Substitutions in a minibinder against Branchiostoma pleckstrin homology domain-containing family J member 1

The target is pleckstrin homology domain-containing family J member 1 from Branchiostoma.

Target sequence: MRYSEKELLSLALQTPDREGKILHRMSGTKARLEGYKDRLIRLKANFLFLFKTNEQGQILEPVGAVLLERCKIQPEPKADKANVFSIALQDDPECKYYFACRSFEECTDWLTALRNASYENMRSNIMLLQSKLSRHTGQQRLQHSHIPAAGQ

Starting binder sequence: MIEIEILIEASSTEAFAIFFKIAKIAKKYLGDPEVSIEPDDGNGRRYKIYIKADGDLEDLKKFLKSIASVLDAVLKVREEDGKVYVYLIPRR

All structures and binding effects here are model predictions, and experiments might show otherwise.

Step 1 is A17S + S36R. Binder helix residue Ala17 grazes target Val63 and Gly64, and strand residue Ser36 lies against target Arg2 and Ser4. When the pair is modeled, the complex is destabilized. Both positions keep their neighbors, but Arg36 brings a positive charge close to target Arg2, a plausible source of repulsion.

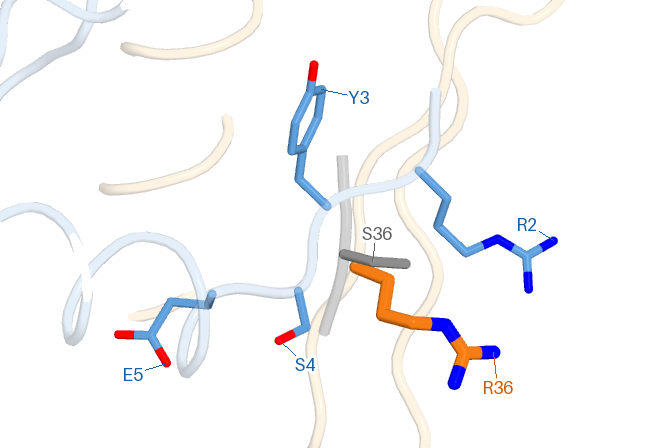
S36R near target Arg2 and Ser4, with the old side chain gray, the new one orange and target residues blue. Here and below, any dashes link polar atoms that lie close in one sampled model; the text counts only contacts that most of the models share.

Step 2 is S12L + F20M. In the binder's first helix, Ser12 hydrogen-bonds with target Leu67 and Tyr97, and Phe20 rests on target Pro62 and Gly64. The variant is predicted to bind far less tightly than the working design. It has no reliable pose, perhaps because leucine lacks a hydrogen-bonding hydroxyl and methionine lacks a flat ring.

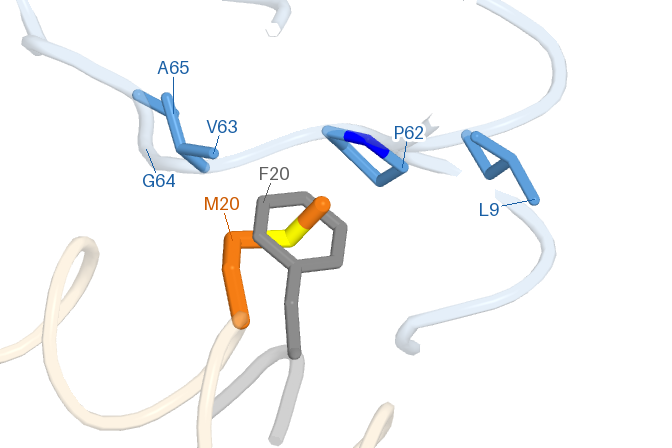
F20M near target Pro62, Val63 and Gly64.

Step 3 is K27R + I37L. Binder helix residue Lys27 forms a salt bridge with target Glu5, and strand residue Ile37 pairs its backbone with target Tyr3. Of the two designs, the better predicted binder is the variant, which becomes the working design. Both interactions persist. Binder Phe16 trades target Gly64 for Tyr3 and binder Lys24 packs against target Glu61, while binder Ser12 and Phe19 lose touch with target Tyr97 and Leu8, respectively. A resettling of the helix may explain the gain.

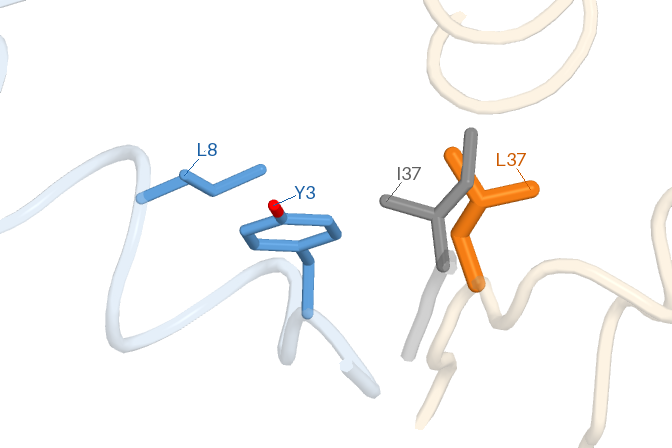
I37L near target Tyr3 and Leu8.

Step 4 is T13M + L37D. Binder helix residue Thr13 contacts target Cys95 and Tyr97, and Leu37 pairs with target Tyr3. Modeling these substitutions destabilizes the complex. Met13 exchanges target Cys95 for Val66, and Asp37 keeps the backbone pairing, though a charge may be poorly suited near the target's Tyr3 and Leu8.

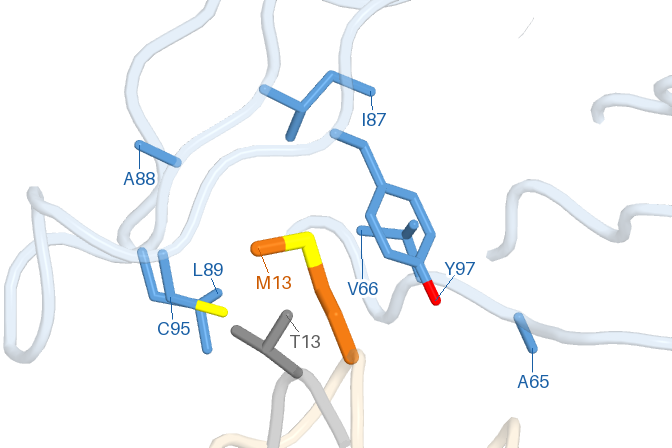
T13M near target Val66, Cys95 and Tyr97.

Step 5 is L37I + G44N. Binder Leu37 pairs with target Tyr3, and loop residue Gly44 skims target Asp91. The variant is expected to bind much less tightly than the working design. Asn44 now leans on target Asp91, and the contact changes of step 3 reverse. This fits a preference for leucine at position 37, although losing a flexible glycine could also matter.

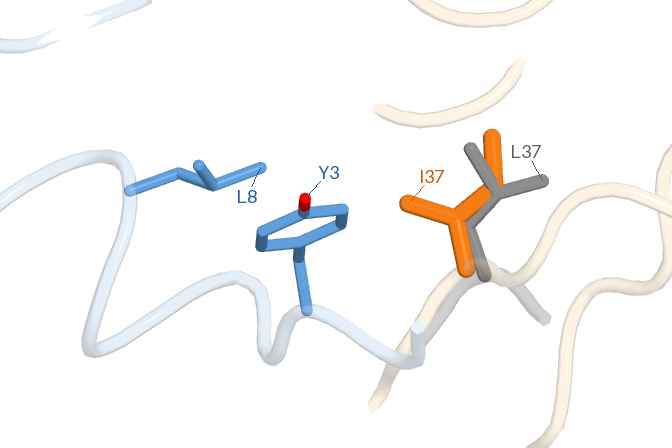
L37I near target Tyr3 and Leu8.

Step 6 is S36G + E38F. Binder strand residues Ser36 and Glu38 both touch target Arg2, the glutamate through a salt bridge. Of the two designs, the working design is the better predicted binder. Phe38 still lies against the arginine but cannot balance its charge, and binder Gly36 and Tyr50 no longer pack there, which probably leaves it less well held.

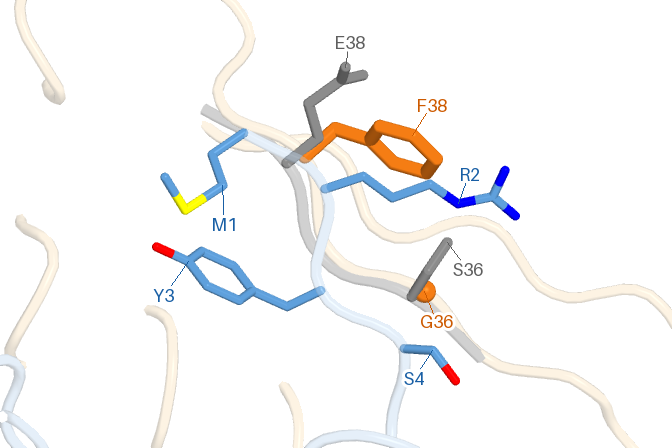
S36G + E38F near target Arg2, Tyr3 and Ser4.

Step 7 is S11T + E38W. Binder loop residue Ser11 hydrogen-bonds to target Asp92, and Glu38 pairs with target Arg2. In the model, the complex is destabilized. Thr11 bonds to target Tyr97 instead, and binder Thr13 loses its bond to that residue. Trp38 gives up the salt bridge, a likely cost that new contacts, including binder Arg45 with target Asp92, apparently fail to repay.

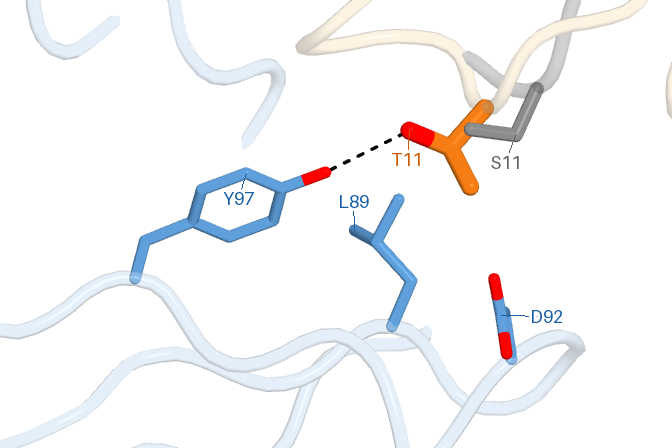
S11T near target Asp92 and Tyr97.

Step 8 is A23S + S36G. Binder helix residue Ala23 sits against target Glu5, and Ser36 against target Arg2. Predicted binding is weaker than for the working design. Ser23 keeps its contact and binder Arg45 gains a salt bridge to target Asp92, but Gly36 again withdraws from the arginine. Glycine also favors strands poorly, which may contribute here and in step 6.

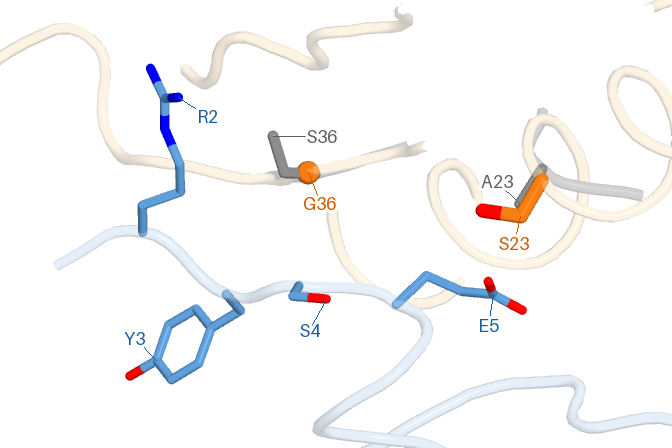
A23S + S36G near target Arg2, Ser4 and Glu5.

Step 9 is R27Y + L37W. Binder Arg27 forms a salt bridge with target Glu5, and Leu37 pairs with target Tyr3. The working design is by far the better predicted binder. The variant cannot be placed with confidence; tyrosine removes a complementary charge, and tryptophan may crowd the paired strands.

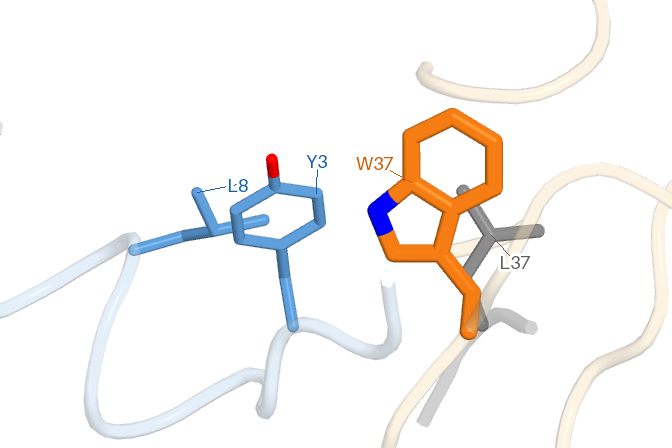
L37W near target Tyr3 and Leu8.

Step 10 is F16I + F20K. Binder helix residue Phe16 nestles among target Tyr3, Leu8, Phe47 and Ala65, while Phe20 covers target Glu5, Pro62 and Gly64. When both are replaced, the modeled complex is strongly destabilized. No dependable pose emerges, suggesting that a shorter branched side chain and a charged one cannot together cover this largely nonpolar surface.

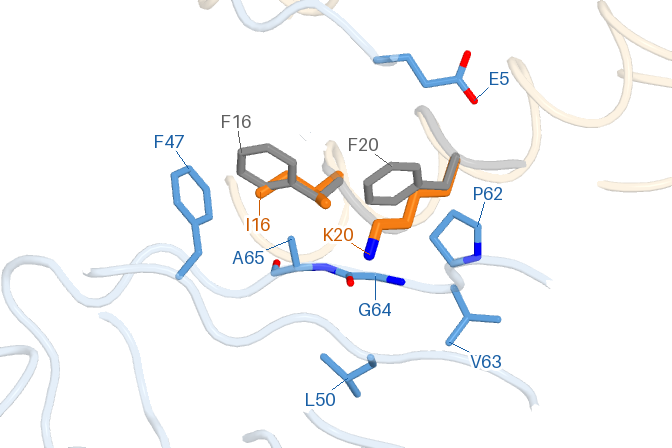
F16I + F20K superimposed on the working design's pose, near target Phe47, Pro62, Gly64 and Ala65.

Step 11 is A17M + V35K. Binder Ala17 lightly touches target Val63 and Gly64, and strand residue Val35 pairs its backbone with target Glu5. The variant is predicted to bind about as tightly as the working design, which is retained. Met17 reaches target Met26, and Lys35 adds a salt bridge to target Glu5. These gains may be offset as binder Ala23 leaves that glutamate and the like-charged binder Asp32 approaches it.

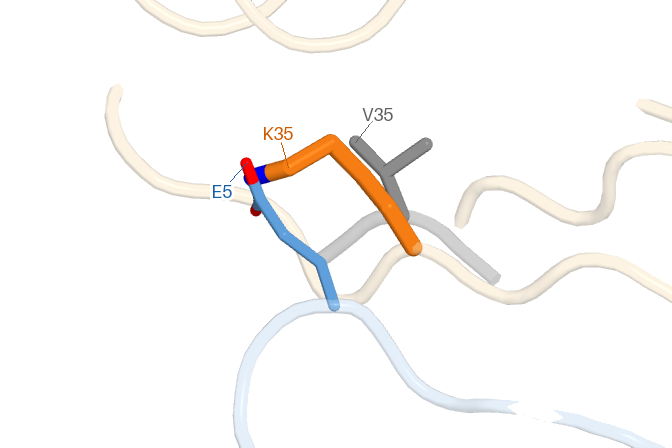
V35K near target Glu5.

Step 12 is F19Y + E34K. Binder helix residue Phe19 lies against target Glu5, while strand residue Glu34 has no lasting target contact. The predictions strongly favor the working design over the variant. Tyr19 hydrogen-bonds to the backbone of target Tyr3 and Glu5 and touches target Leu8, and Lys34 makes no lasting contact. These contacts do not explain the loss; burying a hydroxyl or reversing a charge could be costly.

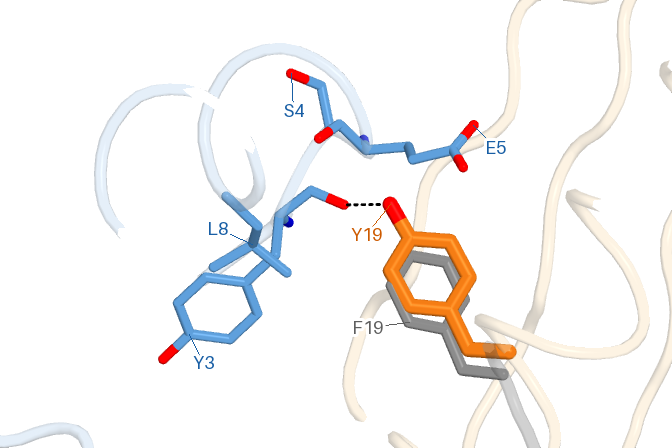
F19Y near target Tyr3, Glu5 and Leu8.

Step 13 is F16R + S36T. Binder Phe16 occupies the target patch around Leu8 and Phe47, and Ser36 touches target Arg2. Modeling the pair greatly destabilizes the complex. The pose is uncertain, and a charge in the hydrophobic patch seems a likelier cause than threonine's extra methyl group.

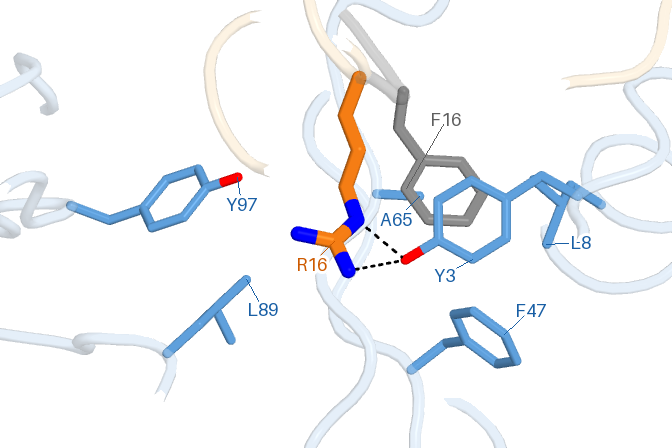
F16R near target Tyr3, Leu8, Phe47 and Ala65.

Step 14 is A23R + K24R. Binder Ala23 touches target Glu5, and its neighbor Lys24 both packs and forms a salt bridge with target Glu61. The variant is computed to bind less tightly than the working design. Arg23 reaches target Leu9 and adds a salt bridge to target Glu5, while Arg24 keeps its salt bridge but loses the packing. Extra charge pairing may be worth little where binder Arg27 already engages the same glutamate.

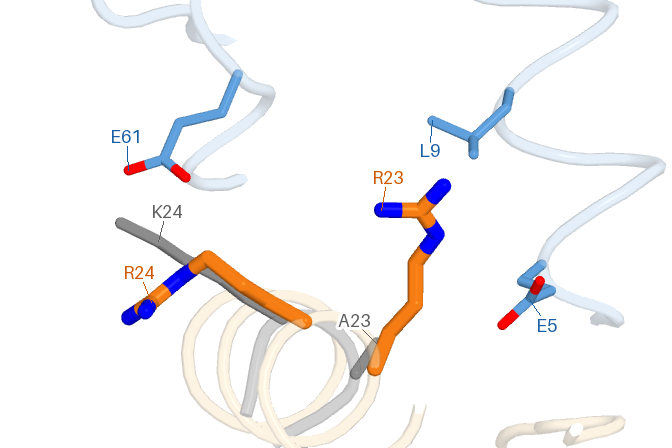
A23R + K24R near target Glu5, Leu9 and Glu61.

Step 15 is F19L + V74T. Binder Phe19 rests on target Glu5, and strand residue Val74 has no persistent target contact. Of the two designs, the variant is the better predicted binder and becomes the working design. Leu19 still touches the glutamate and Thr74 gains no partner, so the contacts leave the improvement unexplained. A smaller nonpolar residue may fit position 19 more easily, but neither substitution is tested alone.

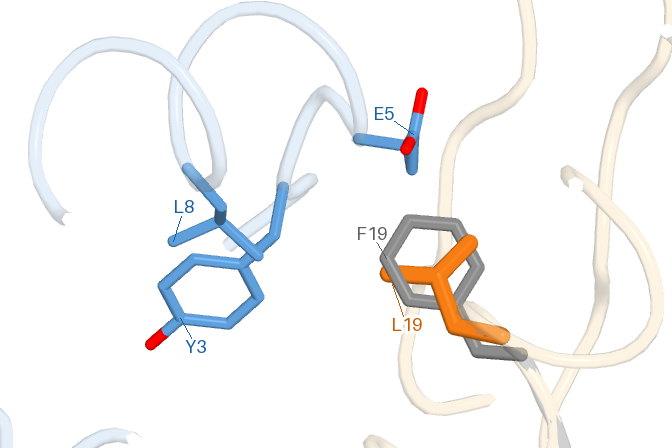
F19L near target Tyr3, Glu5 and Leu8, with the two binders superimposed.

Step 16 is P39A + K83Q. On the binder's strands, Pro39 brushes target Met1 and Lys83 has no regular partner in the target. When the pair is modeled, the complex is essentially unaffected, and the working design stays. Ala39 and Gln83 are similarly peripheral, which probably explains the tolerance.

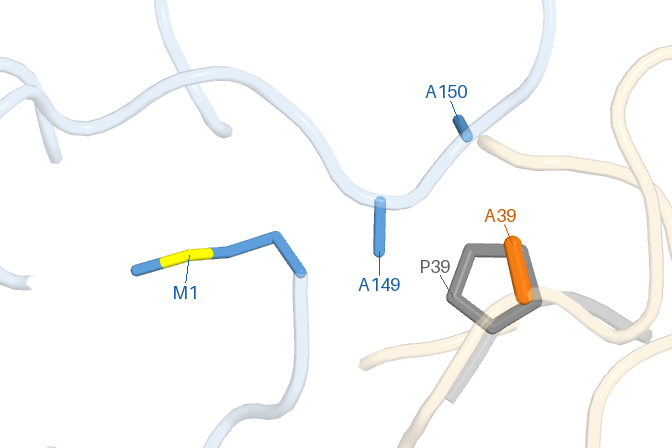
P39A near target Met1.

Step 17 is F20S + A23K. Binder Phe20 spans target Glu5, Pro62 and Gly64, and Ala23 adjoins the same glutamate. The variant is predicted to bind far more weakly than the working design. It finds no convincing pose; serine presumably leaves the ring's footprint uncovered, and lysine may crowd the helix face.

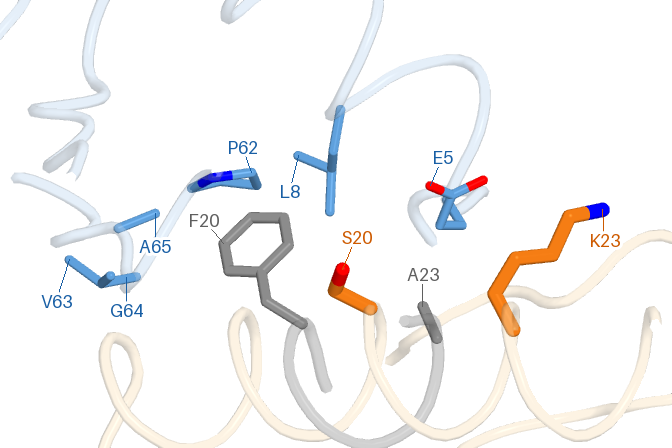
F20S + A23K near target Glu5, Pro62 and Gly64.

Step 18 is E3R + F20V. Binder strand residue Glu3 has no stable target contact, and Phe20 covers target Glu5, Pro62 and Gly64. The working design is much the better predicted binder. Arg3 finds no partner, Val20 reaches only target Pro62, the pose shifts, and binder Phe16 loses target Phe47. The ring at position 20 may therefore help seat the whole helix.

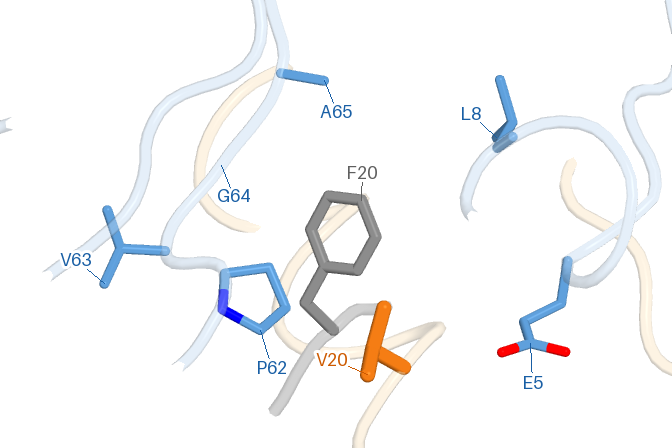
F20V near target Glu5, Pro62 and Gly64.

The best design overall comes from step 15 and carries F19L + K27R + I37L + V74T. It is predicted to bind far better than the starting design, with a confidently modeled interface.

Final binder sequence: MIEIEILIEASSTEAFAILFKIAKIARKYLGDPEVSLEPDDGNGRRYKIYIKADGDLEDLKKFLKSIASVLDATLKVREEDGKVYVYLIPRR

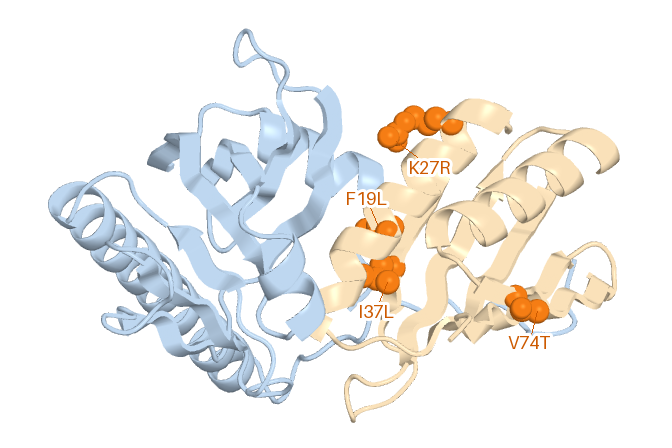
The whole final complex, with the target pale blue, the binder pale orange and side chains that differ from the start as orange spheres.

For this target, the predictions favor a helix with phenylalanine at positions 16 and 20, covering the target surface from Tyr3, Leu8 and Phe47 to Pro62, Gly64 and Ala65. Every variant replacing either ring fares much worse. The favored helix also has leucine at 19, a small alanine at 23, and Lys24 and Arg27 opposite target Glu61 and Glu5. Binder Ser11 and Thr13 supply hydrogen bonds around target Asp92 and Tyr97. Alongside, binder Val35 and Leu37 pair their backbones with target Glu5 and Tyr3, while binder Ser36, Glu38 and Tyr50 hold target Arg2.

The predictions disfavor glycine or positive charge at binder position 36, aromatic residues in place of Glu38, charge or great bulk at 37, and tyrosine at 19. Added salt bridges to target Glu5 bring no predicted net gain. Because all substitutions are made in pairs, these preferences for single positions remain inferences.